The target is a flagellar brake protein from Pseudomonadota.

Target sequence: MAENSASQQNPEFKADAANIDKQKMSLERLGLAIGDLLTVETVSPKRKLNTKLIGFLSGHSILVASPTTGGKDVVLEQSTPLTVRGMVRNQAYAFSTRVVYRSWQPYGYYHLAFPSEMVTVEVRKTSRVTVNLPAVIDSEFDIGRDEWPKSAVVQDLSTNGAGLLSRQILGEKDHEIRLKLNLSISDIHRTIELPCVIRNGLVVDKSSGSHYLFGVEFENATSADRLTIASFLYEIDGDH

Starting binder sequence: SFFSEEALAWARYIIWQFGDDDDNDDTDEVLDALIKEAEKYFGSSENFLRGIRSEGVDEDSPFYRRVRRVIRRR

Modelled complex:
């Protein structure tokens, strides 16, 4: 008992994002629903299998349907250690468990040991806030027929990026642009200019003509600019 | 961003689970099931593909090609 290490029992998440927050949480607080898709992983040999949640009784067991592969039930021996992973409400979760009991009737399902705690991870890259901000866009690269500077509306904003709507072509994937914004924070106006890289784009046809959506990521934003954006977002999103 | 928060969360979750994995036919069935769940939020396989590109997955990456193959095999 004295040598139990929580780190050995906590599954890892593979992630590209530097801002992923890992939290410990009880299974009861996740809001799981009957029929939710779960991934079950074995350790030796390492396998991934699909199953679905049937239910649970806190402190006793979690019930899952028999995992299948190729349409056939997979037999897991009693006491087999498992990692269970899934997602609910933008939270990826994982926990270590083991097979407690297998039932064959009226259909195949398993009792898994109820975990004492689990790891959750918010799967959003950053918090994004819906906005409607006029913006001026500039660049060193000519594209389309219009001259720089061009105009856009910022439709969502985070400390790491923005979604832009424009009637003008701003660029293609990986092009660099500069985004100029005027932000009002407690009646104090701040003008910031953010170097950005275009990560995606989409054309939307409307009755008034074509519109262009761009997702941009800020590149090398200063700490002052990031703080300005964060302060703005905190103020407008603070009623949560 | 063009896609809903829920859609993008599913895209990121799938990238996290499979983005660095070896191409392994044993896990394609799990990947397919996860993509089908994500499609409920994206509306189509095509939109899901657009979603993972928007999250930084290169069209020439092994992961992107695997996703396309899994969808095609349906």
């Amino acid at each position: 008992m004295a040598e139990n290490s929580a780190s050995q029992q906590n599954p890892e998440f593979k992630a590209d994002a530097a801002n992923i927050d890992k939290q410990k949480m009880s299974l009861e607080r996740l809001g799981l629903a009957i029929g939710d898709l779960l991934t079950v992983e074995t350790v030796s040999p390492k396998r991934k299998l699909n199953t679905k949640l049937i239910g649970f009784l806190s402190g006793h067991s979690i019930l899952v349907a028999s995992p299948t592969t190729g349409g056939k039930d997979v037999v897991l021996e009693q006491s087999t250690p498992l990692t269970v992973r899934g997602m609910v409400r933008n939270q990826a979760y994982a926990f270590s468990t083991r097979v407690v009991y297998r039932s064959w009737q009226p259909y195949g399902y398993y009792h898994l040991a109820f975990p004492s705690e689990m790891v959750t991870v918010e799967v959003r890259k950053t918090s994004r806030v819906t906005v409607n901000l006029p913006a001026v866009i500039d660049s060193e690269f000519d594209i389309g027929r219009d001259e720089w500077p061009k105009s856009a509306v910022v439709q969502d904003l985070s400390t790491n990026g923005a979604g832009l709507l424009s009637r003008q072509i701003l660029g293609e994937k990986d092009h660099e642009i500069r985004l100029k914004l005027n932000l009002s924070i407690s009646d104090i106006h701040r003008t910031i200019e953010l170097p950005c890289v275009i990560r995606n784009g989409l054309v939307v046809d409307k009755s008034s003509g074509s519109h262009y959506l761009f997702g941009v990521e800020f590149e090398n934003a200063t700490s002052a600019d990031r703080l300005t954006i964060a302060s703005f977002l905190y103020e407008i999103d603070g009623d949560h | 961003s063009f896609f809903s928060e829920e859609a993008l969360a599913w895209a990121r979750y799938i990238i996290w689970q499979f983005g660095d994995d070896d191409d392994n036919d044993d896990t394609d069935e799990v990947l397919d099931a996860l993509i089908k769940e994500a499609e409920k939020y994206f509306g189509s396989s095509e939109n899901f593909l657009r979603g993972i590109r928007s999250e930084g997955v290169d069209e020439d990456s092994p992961f992107y090609r695997r996703v396309r193959r899994v969808i095609r095999r349906r």

Every structure and outcome here is a computed prediction, and none has been tested in the laboratory.

How does the starting binder fare with V30I/E37D?

It ranks worse and is set aside. In the binder's second helix, I30 meets the same target residues as valine did, K48, L49 and N50, while the shorter D37 almost loses touch with the target's L37. The binder shifts, and its E5 loses a salt bridge to the target's R124. Extra bulk at 30 or reduced reach at 37 could be responsible.

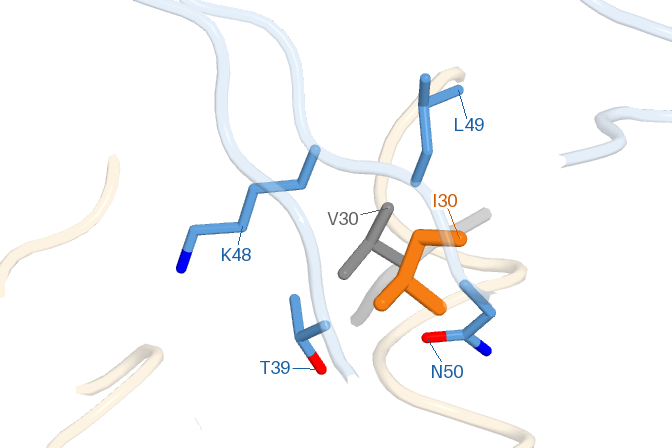
V30I beside the target's K48, L49 and N50, with the old side chain gray, the new one orange and target residues blue. The close-ups each come from a single predicted structure, whose polar contacts are dashed; some don't hold up in repeat predictions, and the text doesn't count them.

What does E5D/Q17E do to the starting binder?

This candidate comes out ahead in the prediction and becomes the running best. The contacts in the first helix do not explain why: D5 gives up the salt bridge to the target's R124, and E17 trades a backbone hydrogen bond to the target's K48 for a position near its like-charged E41. The target's positive K48 and R85 may offset that repulsion.

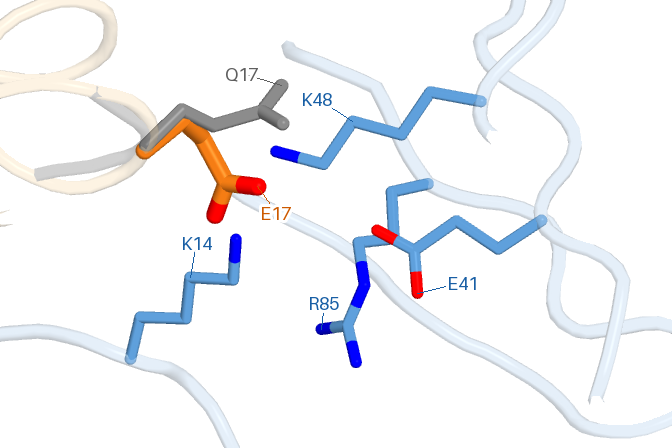
Q17E among the target's K14, E41, K48 and R85.

Does Y13F/F18Y help or hurt the running best?

It is expected to hurt, and is dropped. The binder's F13 still rests against the target's G86, M87 and A92, but without tyrosine's hydroxyl it cannot hydrogen bond to the G86 backbone. Its Y18 touches the target's K48 as phenylalanine did. The binder shifts, and the missing hydrogen bond is the likelier cause, though neither substitution is tried alone.

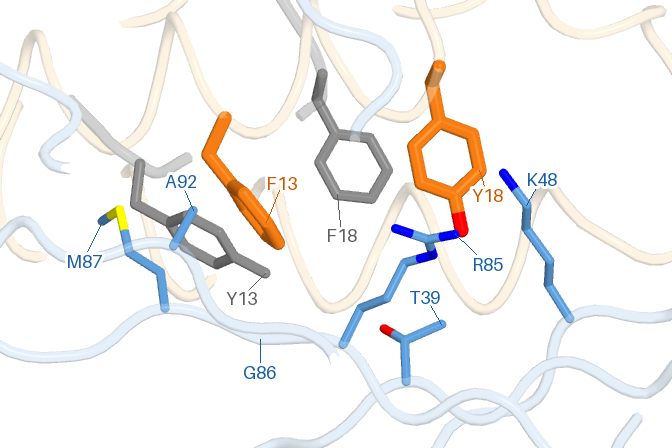
Y13F/F18Y with the target's K48, G86, M87 and A92.

Where does R12T/V30A rank?

It ranks better, so both substitutions join the running best. In the first helix, T12 keeps contact with the target's V123 and loses arginine's hydrogen bond to that backbone, but also removes a positive charge from beside the target's R124. The smaller A30 still touches the target's K48 and L49, while the binder's A33 now reaches the target's N50. Less repulsion, a closer fit of the second helix, or both may account for the gain.

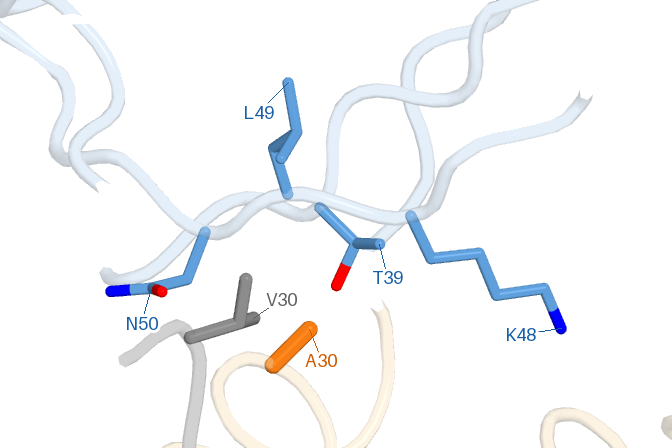
V30A facing the target's K48, L49 and N50.

What is predicted for F3S/L8F/E17Q?

Binding is predicted to be weaker, and the running best stands. Binder position 3 has no lasting contact either way. F8 leaves the target's R124 for N200 and L202, and the shifted binder loses W16's contacts with the target's I20 and V123. Q17 lies against the target's T39 and R85 but has no charge to complement the arginine, which may add to the setback.

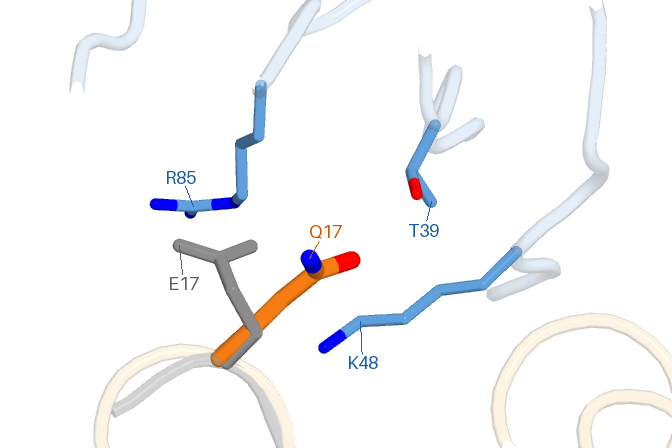
E17Q near the target's T39, K48 and R85.

How does L8I/E55K compare with the running best?

It comes out behind in the prediction and is not kept. The binder's L8 lay against the target's R124, and E55, in the third helix, formed a salt bridge with it. Neither replacement holds a steady target contact, and the binder moves. Swapping an acid for a lysine near an arginine is a plausible cost, as is the changed shape at 8.

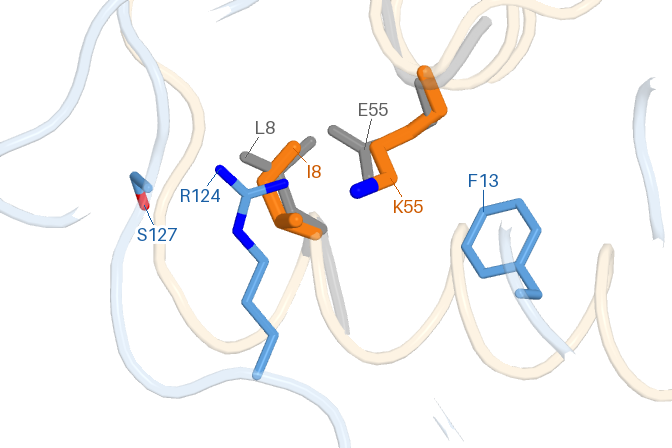
L8I/E55K around the target's R124 and S127.

What follows from A30L/L34Q in the second helix?

The pair is predicted to destabilize the complex and is discarded. L30 touches the target's T39, K48 and N50, and Q34 keeps contact with the target's L37 while adding a hydrogen bond to T39. However, the binder shifts, and its E17 and F18 lose their bond and packing with the target's K48. As with isoleucine, a larger residue at 30 may gain local contact at its neighbors' expense.

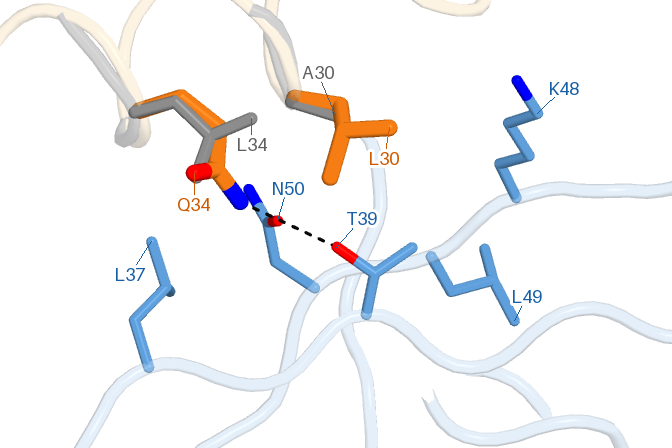
A30L/L34Q along the target's L37, T39, K48 and N50.

How does the candidate L8W/A9M/E29I do?

It ranks far worse and goes no further. W8 moves from the target's R124 to R128, while M9 meets the same target residues as alanine, M87, N90 and V123. In the second helix, I29 cannot make glutamate's hydrogen bonds to the target's T69 and the backbone of G70. The binder shifts, perhaps because of those lost bonds or the added bulk in its first helix.

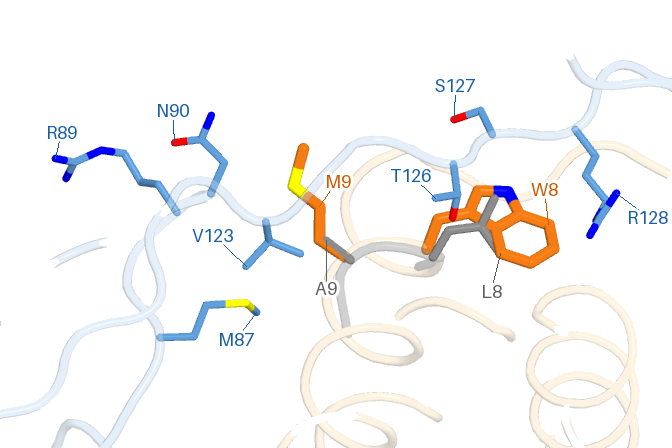
L8W/A9M near the target's M87, N90, V123 and R128.

What difference does D5E/W16M/V70I make?

The ranking is about the same, so the running best stays. E5 restores the salt bridge to the target's R124 but also approaches its negative D156. In the first helix, M16 touches the target's A15 in place of the I20, V121 and V123 that tryptophan covered. The binder's position 70 stays off the interface. Gains and losses may cancel, or the large ring may matter less than its contacts suggest.

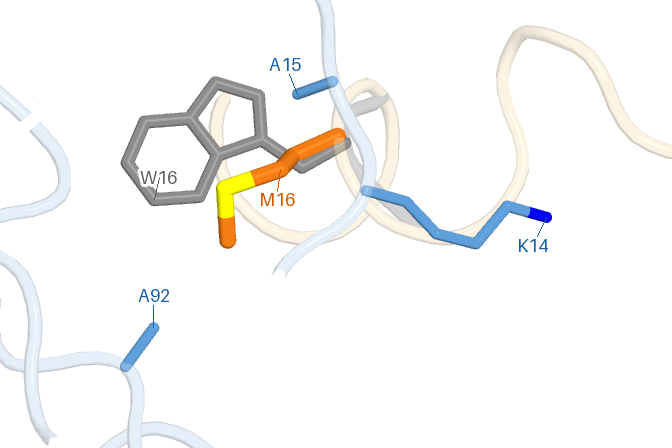
W16M beside the target's K14, A15 and A92.

Is W16E/A30S predicted to tighten or weaken binding?

The candidate is predicted to bind more weakly and is left behind. Like methionine, E16 leaves the target's I20, V121 and V123 for A15, but it also brings a charge close to that nonpolar patch. S30 gains a hydrogen bond to the target's K48 backbone and loses contact with L49. Since the candidate with methionine held level, the new charge or the polar serine seems a likelier cost than the missing ring.

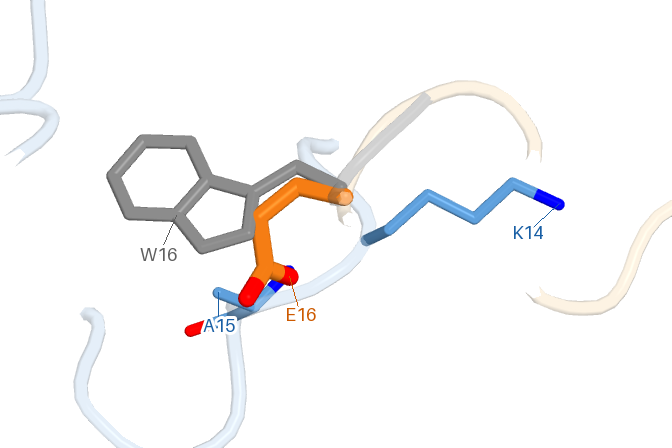
W16E next to the target's K14 and A15.

What happens with F2M/Y13A/D21Y?

This candidate ranks far worse and is dropped. No reliable binding arrangement emerges, so only the old contacts offer clues. The binder's F2 had no steady partner, but Y13 bonded to the target's G86 and lay against M87 and A92, and the loop residue D21 formed salt bridges with the target's K14, K46 and K48. Removing the tyrosine ring and that charge together probably costs important anchors.

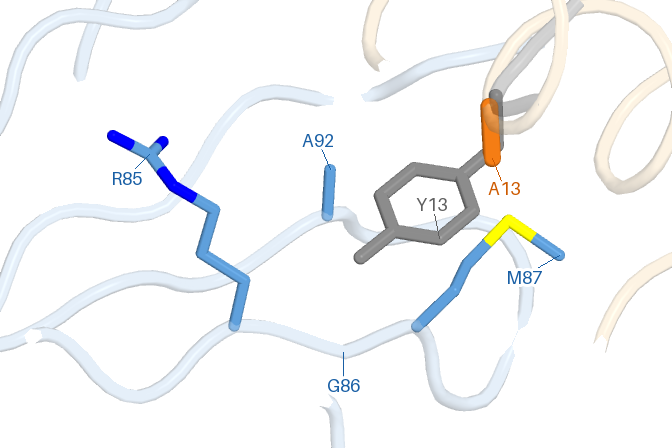
Y13A laid onto the earlier design's pose, with the target's G86, M87 and A92.

How is E17L/E55W expected to affect the complex?

It is expected to hurt greatly, and the running best is unchanged. L17 keeps the backbone hydrogen bond to the target's K48 and touches T39 and R85, while W55 loses the salt bridge to the target's R124 and only grazes the surface. The binder shifts, taking its W16 off the target's nonpolar patch. Both substitutions remove an acid near a target arginine, suggesting that nonpolar contact replaces those charges poorly.

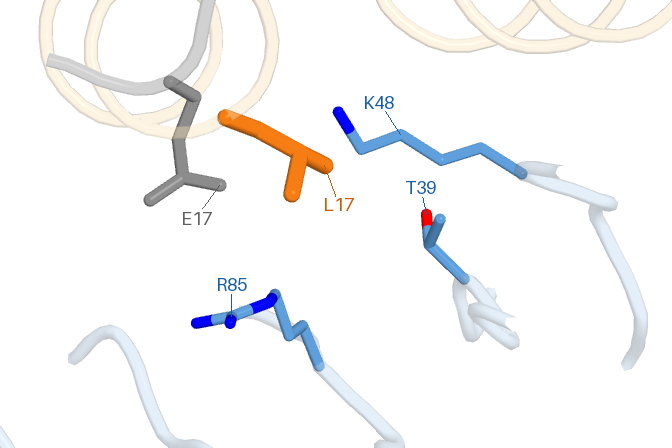
E17L beside the target's T39, K48 and R85.

Where does G19K/D28N/L34N leave the design?

It comes out ahead in the prediction, and all three substitutions enter the running best. The binder's K19, in a loop, and N28, in the second helix, have no steady target contact, like the residues they replace. N34 touches the target's L37 as leucine did. Elsewhere, the binder's D5 gains a hydrogen bond to the target's R128 backbone, while its D21 loses the salt bridge to the target's K14. These contacts give no clear reason for the gain, which may be indirect.

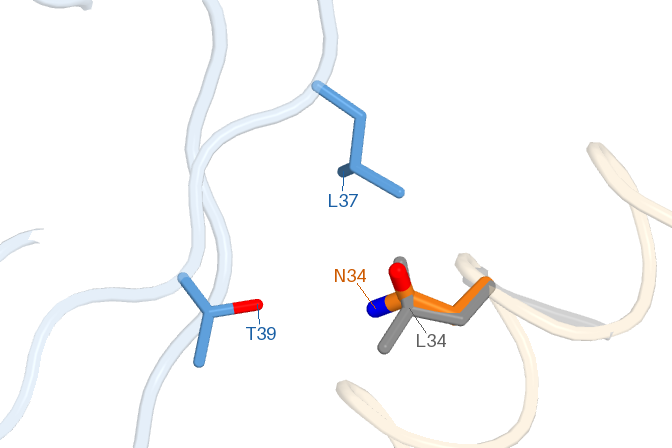
L34N near the target's L37 and T39.

What does the prediction make of D5L/E37L?

It falls far behind and is not adopted. L5 cannot make aspartate's hydrogen bond to the target's R128 backbone and settles instead against A94, F95 and V119. The binder's L37 loses contact with the target's L37. As the binder moves, its Y13 also loses the bond to the target's G86. A nonpolar residue at 5 may draw the first helix toward a different patch.

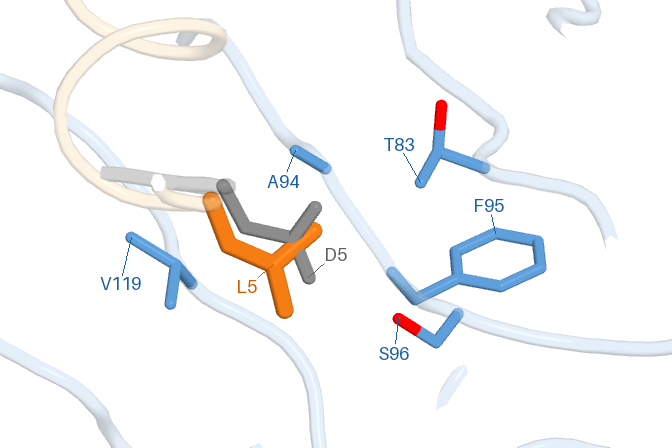
D5L against the target's A94, F95 and V119.

How does W16Q/E29D/K36R measure up?

It ranks about level, and the running best is retained. Q16 keeps contact with the target's A15 but loses V121 and V123. D29 no longer touches the target's T69, yet preserves the hydrogen bond to the G70 backbone. The binder's position 36 has no steady contact either way. A neutral replacement for tryptophan again appears tolerable, and a shorter acid seems adequate at 29.

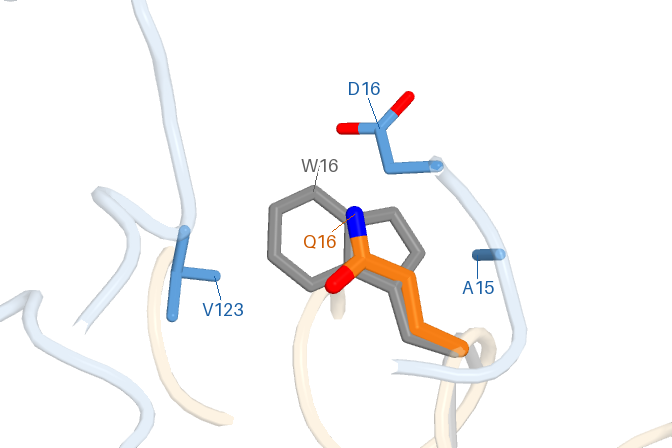
W16Q near the target's A15, D16 and V123.

What is the outcome of F2S/W10I/E17D?

It ranks far worse and is set aside. S2 leaves the target's L213 for N200, and I10 touches the target's M87 as tryptophan did. D17 retains the salt bridges that E17 makes with the target's K48 and R85 in the running best, but loses the packing against R85. The binder's D5 also loses its hydrogen bond. These changes hardly explain so large a drop, though the lost aromatic rings or the shorter acid may contribute.

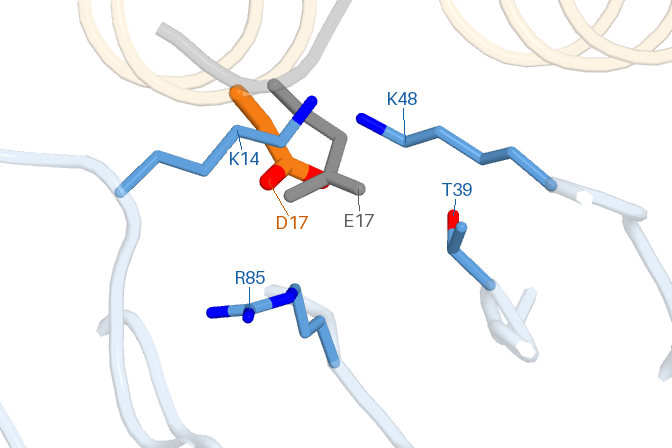
E17D among the target's K14, K48 and R85.

How does Y13I/E17W/E29N rank against the running best?

It ranks far worse and is not carried forward. I13 touches the target's M87 and V123 but loses the bond to G86 and the contact with A92. W17 lies against the target's R85 and G86, giving up the salt bridges to K48 and R85. N29 bonds to the target's T69 instead of the G70 backbone. The binder shifts, plausibly because several polar anchors disappear together.

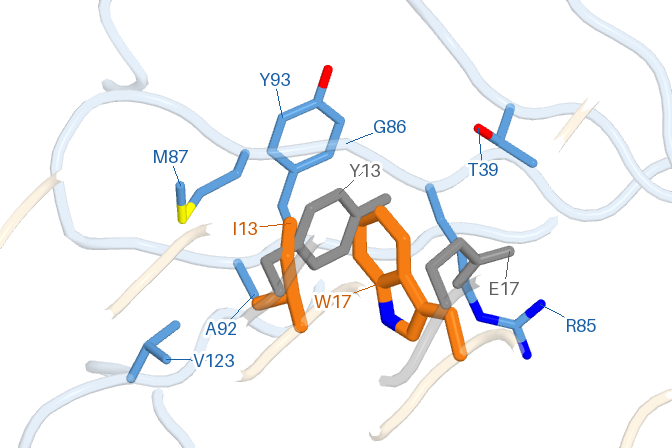
Y13I/E17W with the target's R85, G86, M87 and V123.

The overall best design carries E5D/R12T/Q17E/G19K/D28N/V30A/L34N. It ranks far better than the starting binder, and its interface is predicted with confidence.

Final binder sequence: SFFSDEALAWATYIIWEFKDDDDNDDTNEALDANIKEAEKYFGSSENFLRGIRSEGVDEDSPFYRRVRRVIRRR

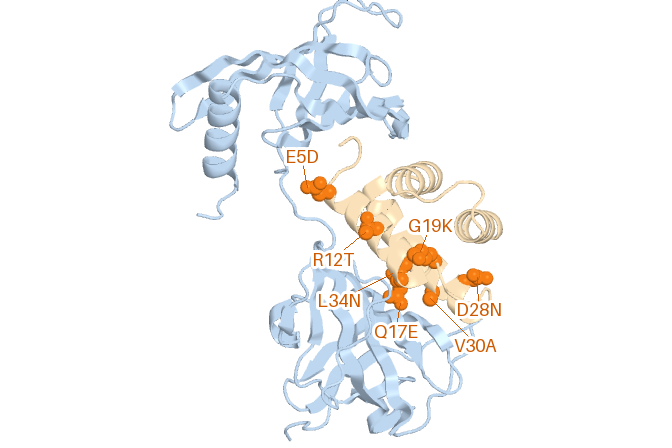
The whole final complex, with the target pale blue, the binder pale orange and side chains that differ from the start shown as orange spheres.

Because the substitutions came in groups, each preference is an inference. In the binder's first helix, the predictions favor tyrosine at 13, with its ring against the target's M87 and A92 and its hydroxyl bonded to the G86 backbone. They favor glutamate at 17, facing the target's K48 and R85, an acid at 5, leucine at 8, alanine at 9, and threonine over arginine at 12. Position 16 appears to accept tryptophan, methionine or glutamine.

Beyond that helix, the predictions favor acids at binder positions 21, 29 and 55, meeting the target's K48, G70 backbone and R124 respectively. Alanine suits 30, against the target's K48 and L49, while asparagine at 34 and glutamate at 37 serve beside the target's L37. The predictions disfavor a large residue at 30, an acid at 16, positive charge near the target's R124, and the replacement of Y13 or the interface acids with nonpolar side chains, even when those make new contacts.